# Reshaping an antibody interface against a DUF1488 protein

An arginine on one helix of the target sits among the antibody's light-chain loops, held by hydrogen bonds and a tyrosine ring. The target is a DUF1488 domain-containing protein from Rouxiella aceris, and the binder is an antibody Fv. All structures and binding outcomes here are computational predictions, and none comes from an assay.

Target sequence: MAWGYAGDRASAGTVETGSCRVNQGILFSDLEYCDPDSGAVVFTALADGFQIHCAISLAVMQQRFAATTPEQALALFREHRWDLEEEFEQRIRNQDFNEQGWVYLSSPDK

Starting design: VH: EVQLVQSGAEVKKPGASVKVSCKASGYTNEFAVTYWVRQAPGQGLEWIGEIHTYLGTTNFNEKFKSRATLTVDTSTSTAYLELSSLRSEDTAVYYCARRDFDLYWGQGTLVTVSS VL: DIQMTQSPSSLSASVGDRVTITCKASQNIYRYLAWFQQKPGKAPKGLIYSASTLQSGVPSRFSGSGSGTDFTLTISSLQPEDFATYYCQQLYSDPWTFGQGTKVEIK

Co-folded model of the target and the binder:
């Protein structure tokens, strides 16, 4: 299990406003992991040269897919990867960022 | 099999607070999340918020965020919802739910707010 | 907030009938939809998650389908114990909103 955020080296990256940059791809890394402090599935996108941190809470993975543990949530993320990455691509294009610049579904303690 | 037992009905005056308990028994998952939903008389369901049992992290419906507090006592497997500054429109049945493979619900707690 | 609109608001059907309830989301929620059954005076009971996956112990006469904005709960052969109100819930974005409910009355 990969540990840690790329936060020290990652920008608080945002995609330029709107989806008018449709010719610019959003790419997701294959380095997803479970955050041991939150149980969230954490992953990274690259959009227009900026790293964007993404997370899906354990609560969402439980409600959507009946995940019971962070390890199972990670396995279910991998099973549903294409649908989840498509969803998060849309969330990035809609600029659905929290105060820390993450696309986090759902940010704890809002 | 998980069983969720909630505290009994409460009658409160406007401006007061209420604290509803939800005790889990049976199979418990250390990563369980407790969800809180309410239902006003004759109306549908409204999500209030959720708390991760052992991690303590919370997520709230913005509508309740300023007035709702979610806590967990892991030694008793009991989750709590406290709602402050009660108004008559807070009259509802309050439910807890927990997913441990299947989604289990408490029996509900009627909170009546009247002067 | 994502609005969930159910149709019809109520229906009456005979035992053995095929019953269809629809739920429409105000935006694309992919397949992130759950269905619940609630009998009078009781807590809701989960039926379906991920649009089409039955929860344990739910009779196979219940099925769910759909994606995007249009979703359907089907009861293939209505039984007397299926008298209840049915709710959909979206799990795409918080707040996790519910539909207004569909009351199924058995004639």
């Amino acid at each position: 299990m990969a540990w840690g955020y790329a936060g020290d080296r990652a920008s608080a990256g945002t995609v330029e406003t709107g989806s008018c940059r449709v010719n610019q791809g959003i790419l997701f890394s294959d380095l997803e992991y479970c955050d041991p402090d939150s149980g969230a599935v954490v992953f990274t996108a690259l959009a227009d040269g900026f790293q964007i941190h993404c997370a899906i809470s354990l609560a969402v993975m439980q409600q959507r897919f009946a995940a019971t543990t962070p390890e199972q949530a990670l396995a279910l993320f991998r099973e549903h990867r294409w649908d989840l990455e498509e969803e998060f691509e849309q969330r990035i294009r809609n600029q659905d960022f929290n105060e820390q610049g993450w696309v986090y579904l759902s940010s704890p303690d809002k | 099999e998980v069983q969720l037992v909630q505290s009994g009905a409460e009658v409160k005056k406007p401006g007061a607070s209420v604290k509803v308990s939800c005790k889990a028994s049976g199979y418990t998952n250390e990563f369980a999340v407790t969800y809180w939903v309410r239902q006003a008389p004759g109306q549908g369901l409204e999500w209030i918020g959720e708390i991760h049992t052992y991690l303590g992290t919370t997520n709230f419906n913005e509508k309740f965020k300023s007035r709702a507090t979610l806590t967990v006592d892991t030694s008793t497997s009991t989750a709590y919802l406290e709602l402050s500054s009660l108004r008559s429109e807070d009259t509802a049945v309050y439910y807890c739910a927990r997913r441990d493979f299947d989604l289990y619900w408490g029996q509900g707690t009627l909170v009546t707010v009247s002067s | 907030d994502i609005q969930m609109t159910q149709s019809p608001s109520s229906l009456s059907a005979s035992v053995g009938d095929r019953v269809t309830i629809t739920c429409k989301a105000s935006q694309n929620i992919y397949r992130y939809l759950a269905w619940f059954q609630q009998k009078p005076g009781k807590a809701p009971k989960g039926l379906i998650y991920s649009a089409s996956t039955l929860q344990s112990g739910v009779p196979s006469r219940f099925s769910g389908s759909g994606s995007g904005t249009d979703f359907t709960l089907t009861i293939s052969s209505l039984q007397p114990e299926d008298f209840a109100t049915y709710y959909c819930q979206q799990l795409y974005s918080d707040p996790w909103t519910f539909g207004q409910g569909t009351k199924v009355e058995i004639k």

HC and LC mark the binder's heavy and light chains, each numbered sequentially, and residues without either label belong to the target. Every step modifies the parent sequence, the best design so far.

## Step 1

The replacements are HC E50Y, HC L55D, LC Y30W and LC Y49S. In the parent, HC E50 grazes target A59, HC L55 rests on D37 and S38, LC Y30 lies against E86 and E87, and LC Y49 covers F65 and A66.

Computed binding goes down sharply, and the set is dropped. No reliable pose emerges. One plausible cause is repulsion between the new aspartate and target D37.

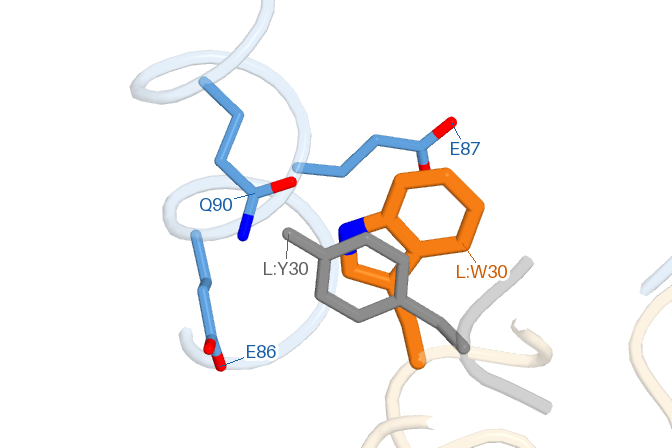
LC Y30W beside target E86, E87 and Q90, with the old side chain gray, the new one orange and target residues blue. Here and below, any dashes link polar atoms that lie close in one sampled model; the text follows the consensus of the predictions, so the two can differ.

## Step 2

This step combines HC T58R, HC R99P, LC Y32W and LC L91V. The original residues hydrogen-bond to target D109, Q62, E87 and R64, respectively, HC T58 and LC L91 through their backbones.

The variant is far less likely to bind, by the model, so the parent stays. Its placement is uncertain, but proline may distort CDR-H3, and tryptophan lacks the tyrosine hydroxyl suited to E87.

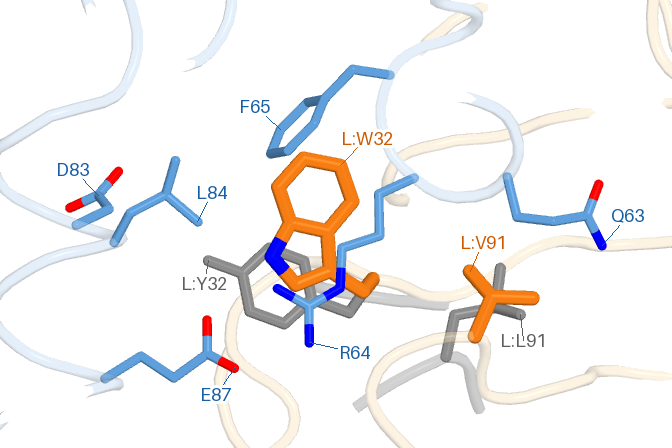
LC Y32W and LC L91V on the parent pose, near target Q63, R64, F65 and E87.

## Step 3

Next come HC N29D, LC S93R and LC W96L. HC N29 hydrogen-bonds to the backbone of target T68, LC S93 bonds to R91, and LC W96 leans on V60.

Predicted binding is greatly reduced, and the parent is kept. The pose shifts: HC D29 touches T68, LC L96 moves to Q63, and HC Y35 loses A59 and Q63. LC R93 reaches D109 but sits near R91, where repulsion between the arginines may contribute to the loss.

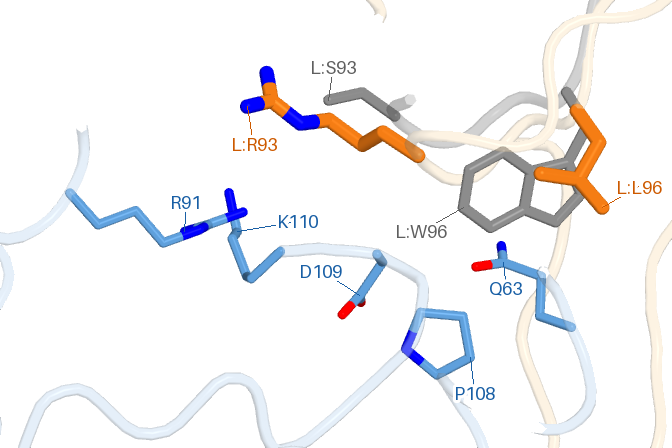
LC S93R and LC W96L near target Q63, R91 and D109, with the parent overlaid on the variant's pose.

## Step 4

HC Y35N and HC T58H accompany LC Y30H and LC S93Q. HC Y35 bonds to the target A59 backbone and touches Q63, HC T58 pairs with D109, LC Y30 covers E86 and E87, and LC S93 bonds to R91.

The set is expected to reduce affinity severely and is discarded. The complex is poorly defined, perhaps because smaller polar residues cannot fill the space of the tyrosines.

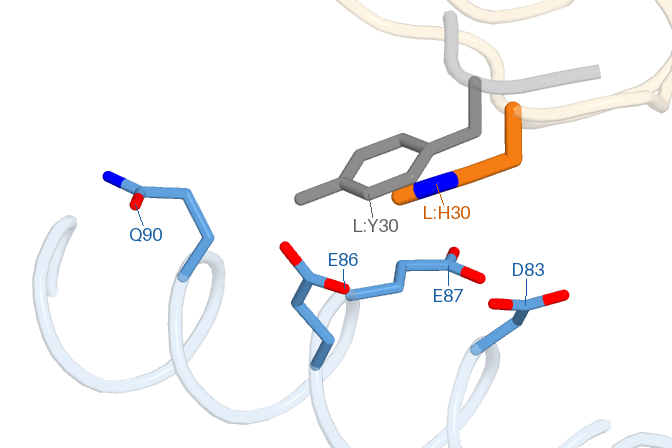
LC Y30H on the parent pose, beside target E86, E87 and Q90.

## Step 5

Here the replacements are HC Y35F, HC L55F, LC Y32V and LC Y92F. HC Y35 bonds to target A59 and HC L55 touches D37 and S38. LC Y32 and LC Y92 both engage R64 and E87.

Computed binding falls steeply, leaving the parent in place. There is no dependable pose to inspect, though removing tyrosine hydroxyls could cost the bonds to A59 and E87.

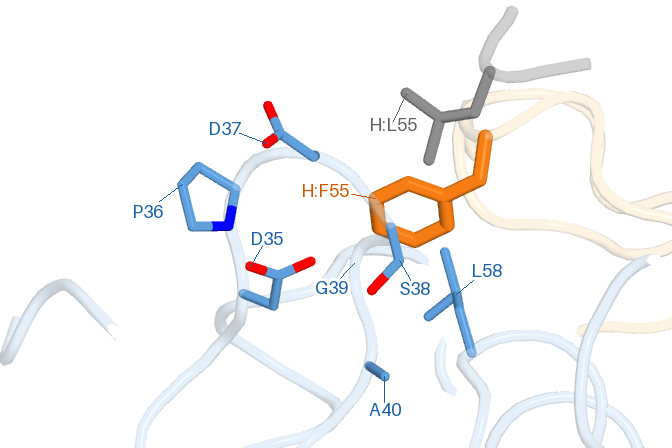
HC L55F on the parent pose, by target P36, D37 and S38.

## Step 6

HC F31W and HC L103V join LC Y49F and LC S50D. HC F31 sits against target L58, T69 and P70, while HC L103 skims Q63. LC Y49 covers F65 and A66, and LC S50 bonds to the R64 backbone.

Predicted binding is essentially unchanged, and the parent is retained. HC W31 keeps L58 and P70, while the other new residues make little contact. Hydrogen bonds rearrange around A59, Q62 and Q63, so gains may offset losses.

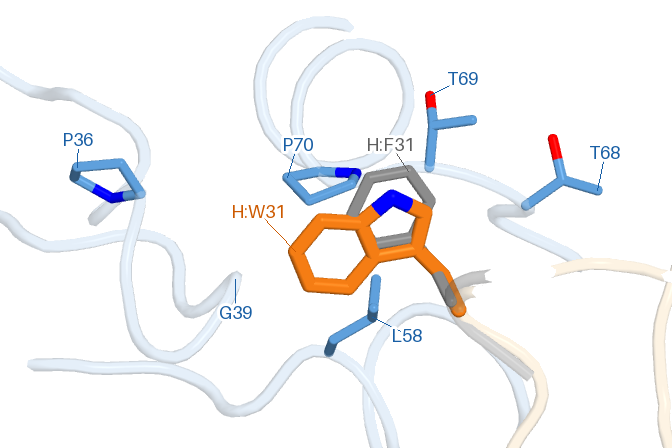
HC F31W among target L58, T68, T69 and P70.

## Step 7

This variant carries HC F31I, HC Y35V and HC E50Q. HC F31 contacts target L58, T69 and P70, HC Y35 engages A59 and Q63, and HC E50 only brushes A59.

By the model, binding becomes much less likely, and nothing carries forward. No clear pose is found. Valine probably cannot reach the partners of HC Y35, although its effect is not isolated.

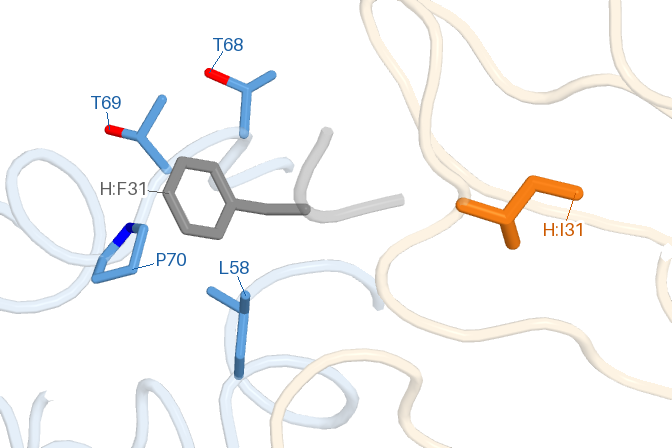
HC F31I on the parent pose, near target L58, T69 and P70.

## Step 8

HC N29F, HC T58K, HC R99K and LC W96L enter together. The original HC residues bond to the backbones of target T68, D109 and Q62, respectively, and LC W96 rests on V60.

A large drop in predicted binding rules the set out. The geometry is unresolved, but phenylalanine cannot reproduce asparagine's side-chain hydrogen bonding, and leucine may cover V60 poorly.

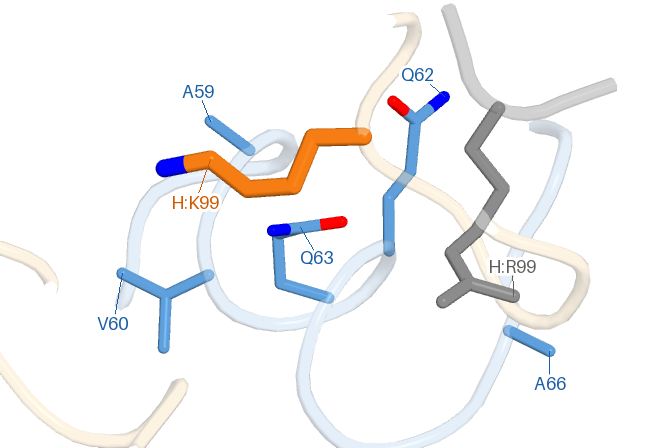
HC R99K on the parent pose, near target Q62, Q63 and A66.

## Step 9

The replacements are HC F31L, HC R99M, LC Y30F and LC Y49F. HC F31 lies on target L58, T69 and P70, and HC R99 engages Q62 and A66. LC Y30 covers E86 and E87, while LC Y49 meets F65 and A66.

Computed binding goes up, and this variant becomes the parent sequence. HC L31 keeps the old packing, extends it to Q62, A67 and T68, and joins HC E30 in backbone pairing with T68. HC N29 now bonds to Q62, which HC M99 also touches. LC F30 adds Q90, whereas LC F49 only grazes R64. The smaller leucine may let CDR-H1 settle against the target loop, but the credit belongs to the whole set.

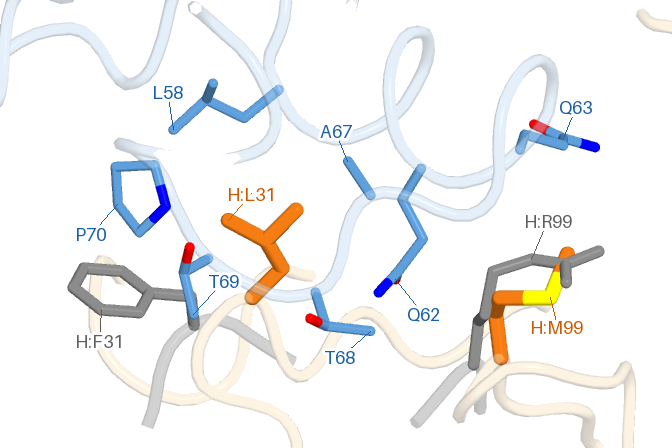
HC F31L and HC R99M with target L58, Q62, A67 and T68.

## Step 10

HC L31F comes with HC M99I and LC L91Y. HC L31 nestles between target L58 and the T68 loop, HC M99 touches Q62, and LC L91 meets Q63 while its backbone bonds to R64.

Predicted binding is strongly reduced, so the parent stands. No trustworthy pose results. Phenylalanine was accommodated at HC 31 in the starting design, so crowding by the branched isoleucine or bulky tyrosine may matter more.

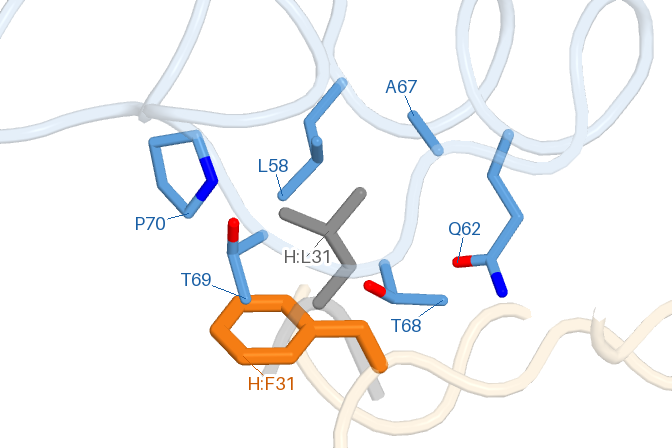
HC L31F beside target L58, Q62, T68 and P70.

## Step 11

This step makes HC E30S, HC L31M, LC N28S and LC Y32A. HC E30 and HC L31 pair with the target T68 backbone, and LC N28 bonds to Q90. LC Y32 lies across R64 and F65 and bonds to E87.

The combination is expected to reduce affinity and is not adopted. HC M31 preserves the packing, but the backbone bonds to T68 disappear. LC S28 loses Q90, LC A32 retains only R64, and LC L91 and LC Y92 stop bonding to that arginine. Packing alone apparently cannot make up for these hydrogen bonds.

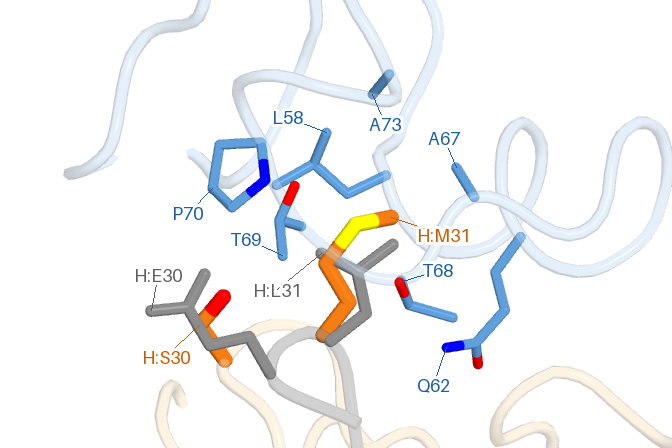
HC L31M and HC E30S near target L58, T68, T69 and P70.

## Step 12

HC N29D and HC L31I are combined with LC F49M. HC N29 bonds to target Q62 and touches T68, HC L31 fits against L58, Q62 and the T68 loop, and LC F49 skims R64.

Predicted binding is improved, giving a new parent sequence. HC D29 keeps the Q62 bond, and HC I31 keeps the T68 backbone bond while giving up P70. LC M49 lies against R64, F65 and A66, suggesting that flexible methionine follows this surface better than phenylalanine does. HC D29 and HC I31 each appeared in a rejected set earlier, which shows why a group's result cannot be assigned to every member.

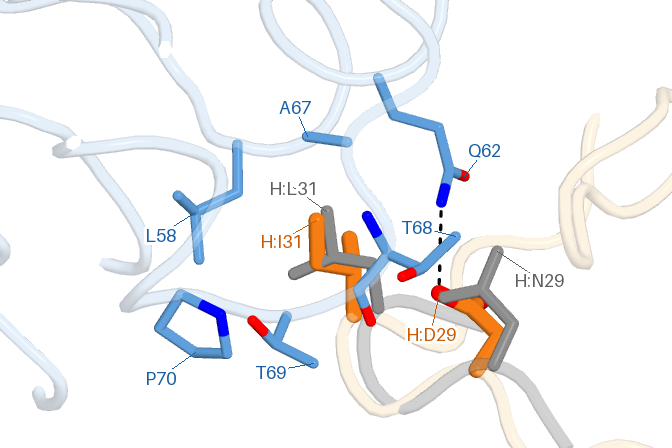
HC L31I and HC N29D with target L58, Q62 and T68.

## Step 13

Next are HC Y35V, HC L55V, HC N59K and LC F30W. HC Y35 now bonds to target Q62, HC L55 brushes the D37 loop, HC N59 bonds to S106, and LC F30 covers E86, E87 and Q90.

The model makes this variant far less likely to bind, and it is set aside. Its pose is uncertain, but lost bonds to Q62 and S106 are plausible causes.

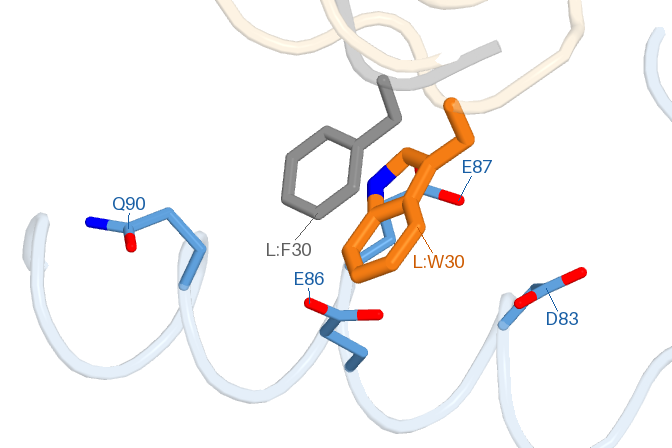
LC F30W on the parent pose, beside target E86, E87 and Q90.

## Step 14

HC F101Y accompanies LC R31L and LC Y92M. HC F101 touches target T68, LC R31 forms a salt bridge with D83, and LC Y92 rests on E87 and R91.

Computed binding goes far down, and the parent remains. No settled pose is available, though leucine cannot form the salt bridge, which likely matters on this acidic stretch of helix.

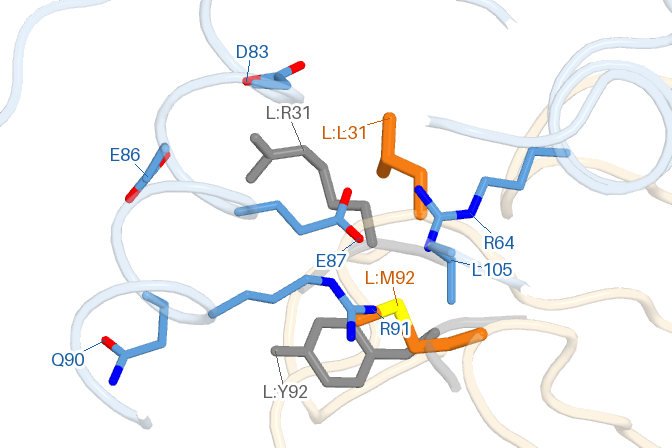
LC Y92M and LC R31L on the parent pose, near target D83, E87 and R91.

## Step 15

The set is HC D29H, HC F101Y, LC F30S and LC M49W. HC D29 bonds to target Q62 and HC F101 meets T68. LC F30 covers E86, E87 and Q90, and LC M49 spans R64 to A66.

Expected affinity drops greatly, so the set is rejected. The model cannot place the binder reliably. Serine may leave one patch uncovered while tryptophan crowds another.

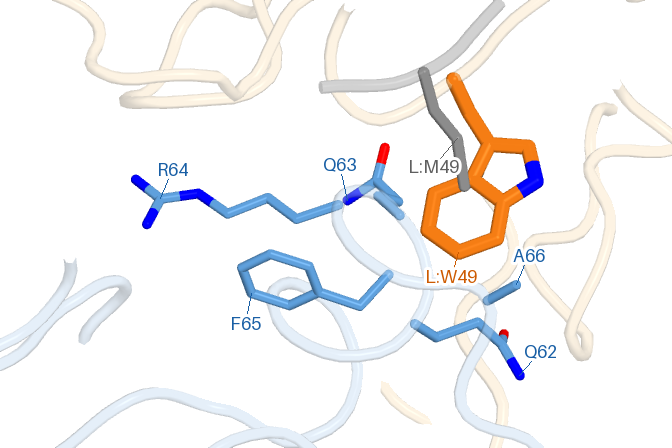
LC M49W on the parent pose, against target R64, F65 and A66.

## Step 16

HC E30T joins LC Y32W, LC M49N and LC Y92I. HC E30 pairs with target T68 but lies near the like-charged E71. The three LC residues surround R64, with both tyrosines also contacting E87.

Predicted binding is much reduced, and the parent is kept. With no credible pose, one can only infer that disruption around R64 and E87 outweighs any relief of charge repulsion.

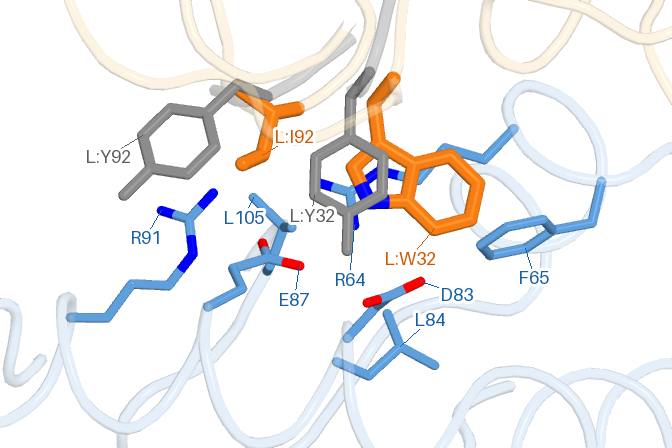
LC Y32W and LC Y92I on the parent pose, near target R64, E87 and R91.

## Step 17

This variant has HC Y35P, LC Y32P, LC L91Y and LC S93G. The parent residues hydrogen-bond to target Q62, E87, R64 and R91, respectively.

Computed binding plunges, and the variant is dropped. It adopts a different pose, with LC P32 touching target D30 and LC Y91 meeting target D30 and L31. HC P35 and LC G93 make no lasting contact. The prolines probably both remove bonds and disturb the backbone.

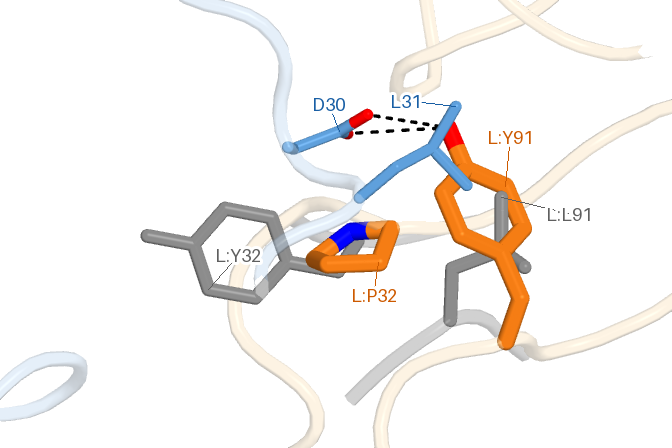
LC Y32P and LC L91Y near target D30 and L31, with the parent overlaid on the variant's pose.

## Step 18

LC F30Y, LC M49Y and LC W96L are tried together. LC F30 covers target E86, E87 and Q90, LC M49 spans R64 to A66, and LC W96 rests on V60 and L105.

The variant is much less likely to bind, by the model, and the parent stays. No firm pose is obtained. Both tyrosines were present in the starting design, so suspicion falls on losing tryptophan's broad hydrophobic face.

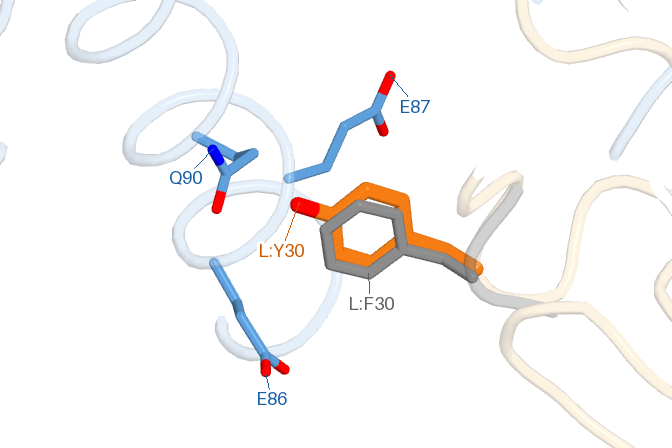
LC F30Y on the parent pose, beside target E86, E87 and Q90.

## The resulting design

The best design comes from step 12. Relative to the start it carries HC N29D, HC F31I, HC R99M, LC Y30F and LC Y49M, which together are expected to enhance affinity. Its interface is predicted with confidence.

Final design: VH: EVQLVQSGAEVKKPGASVKVSCKASGYTDEIAVTYWVRQAPGQGLEWIGEIHTYLGTTNFNEKFKSRATLTVDTSTSTAYLELSSLRSEDTAVYYCARMDFDLYWGQGTLVTVSS VL: DIQMTQSPSSLSASVGDRVTITCKASQNIFRYLAWFQQKPGKAPKGLIMSASTLQSGVPSRFSGSGSGTDFTLTISSLQPEDFATYYCQQLYSDPWTFGQGTKVEIK

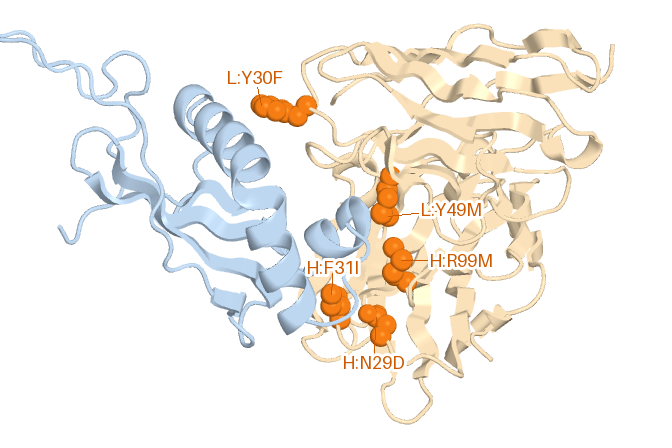
The whole complex, with the target pale blue, the binder pale orange and side chains that differ from the start as orange spheres.

## What this target wants

On the heavy chain, the predictions favor leucine or isoleucine at HC 31, against target L58, with the CDR-H1 backbone paired to T68. Target Q62 suits hydrogen-bonding partners, aspartate at HC 29 and tyrosine at HC 35, with methionine alongside at HC 99. HC T58, HC N59 and HC K65 hold the target's tail at S106 and D109.

On the light chain, they favor phenylalanine at LC 30 over E86, E87 and Q90, a positive charge at LC 31 facing D83, and methionine at LC 49 along R64 to A66. They also favor keeping LC Y32, LC L91 and LC Y92 around R64, and LC W96 on V60 and L105.

Every set that replaces HC Y35, LC Y32, LC L91, LC Y92 or LC W96 lowers predicted binding. Prolines at the interface and new like charges beside D37 or R91 also look best avoided. Because replacements always come in groups, each single-position preference remains an inference.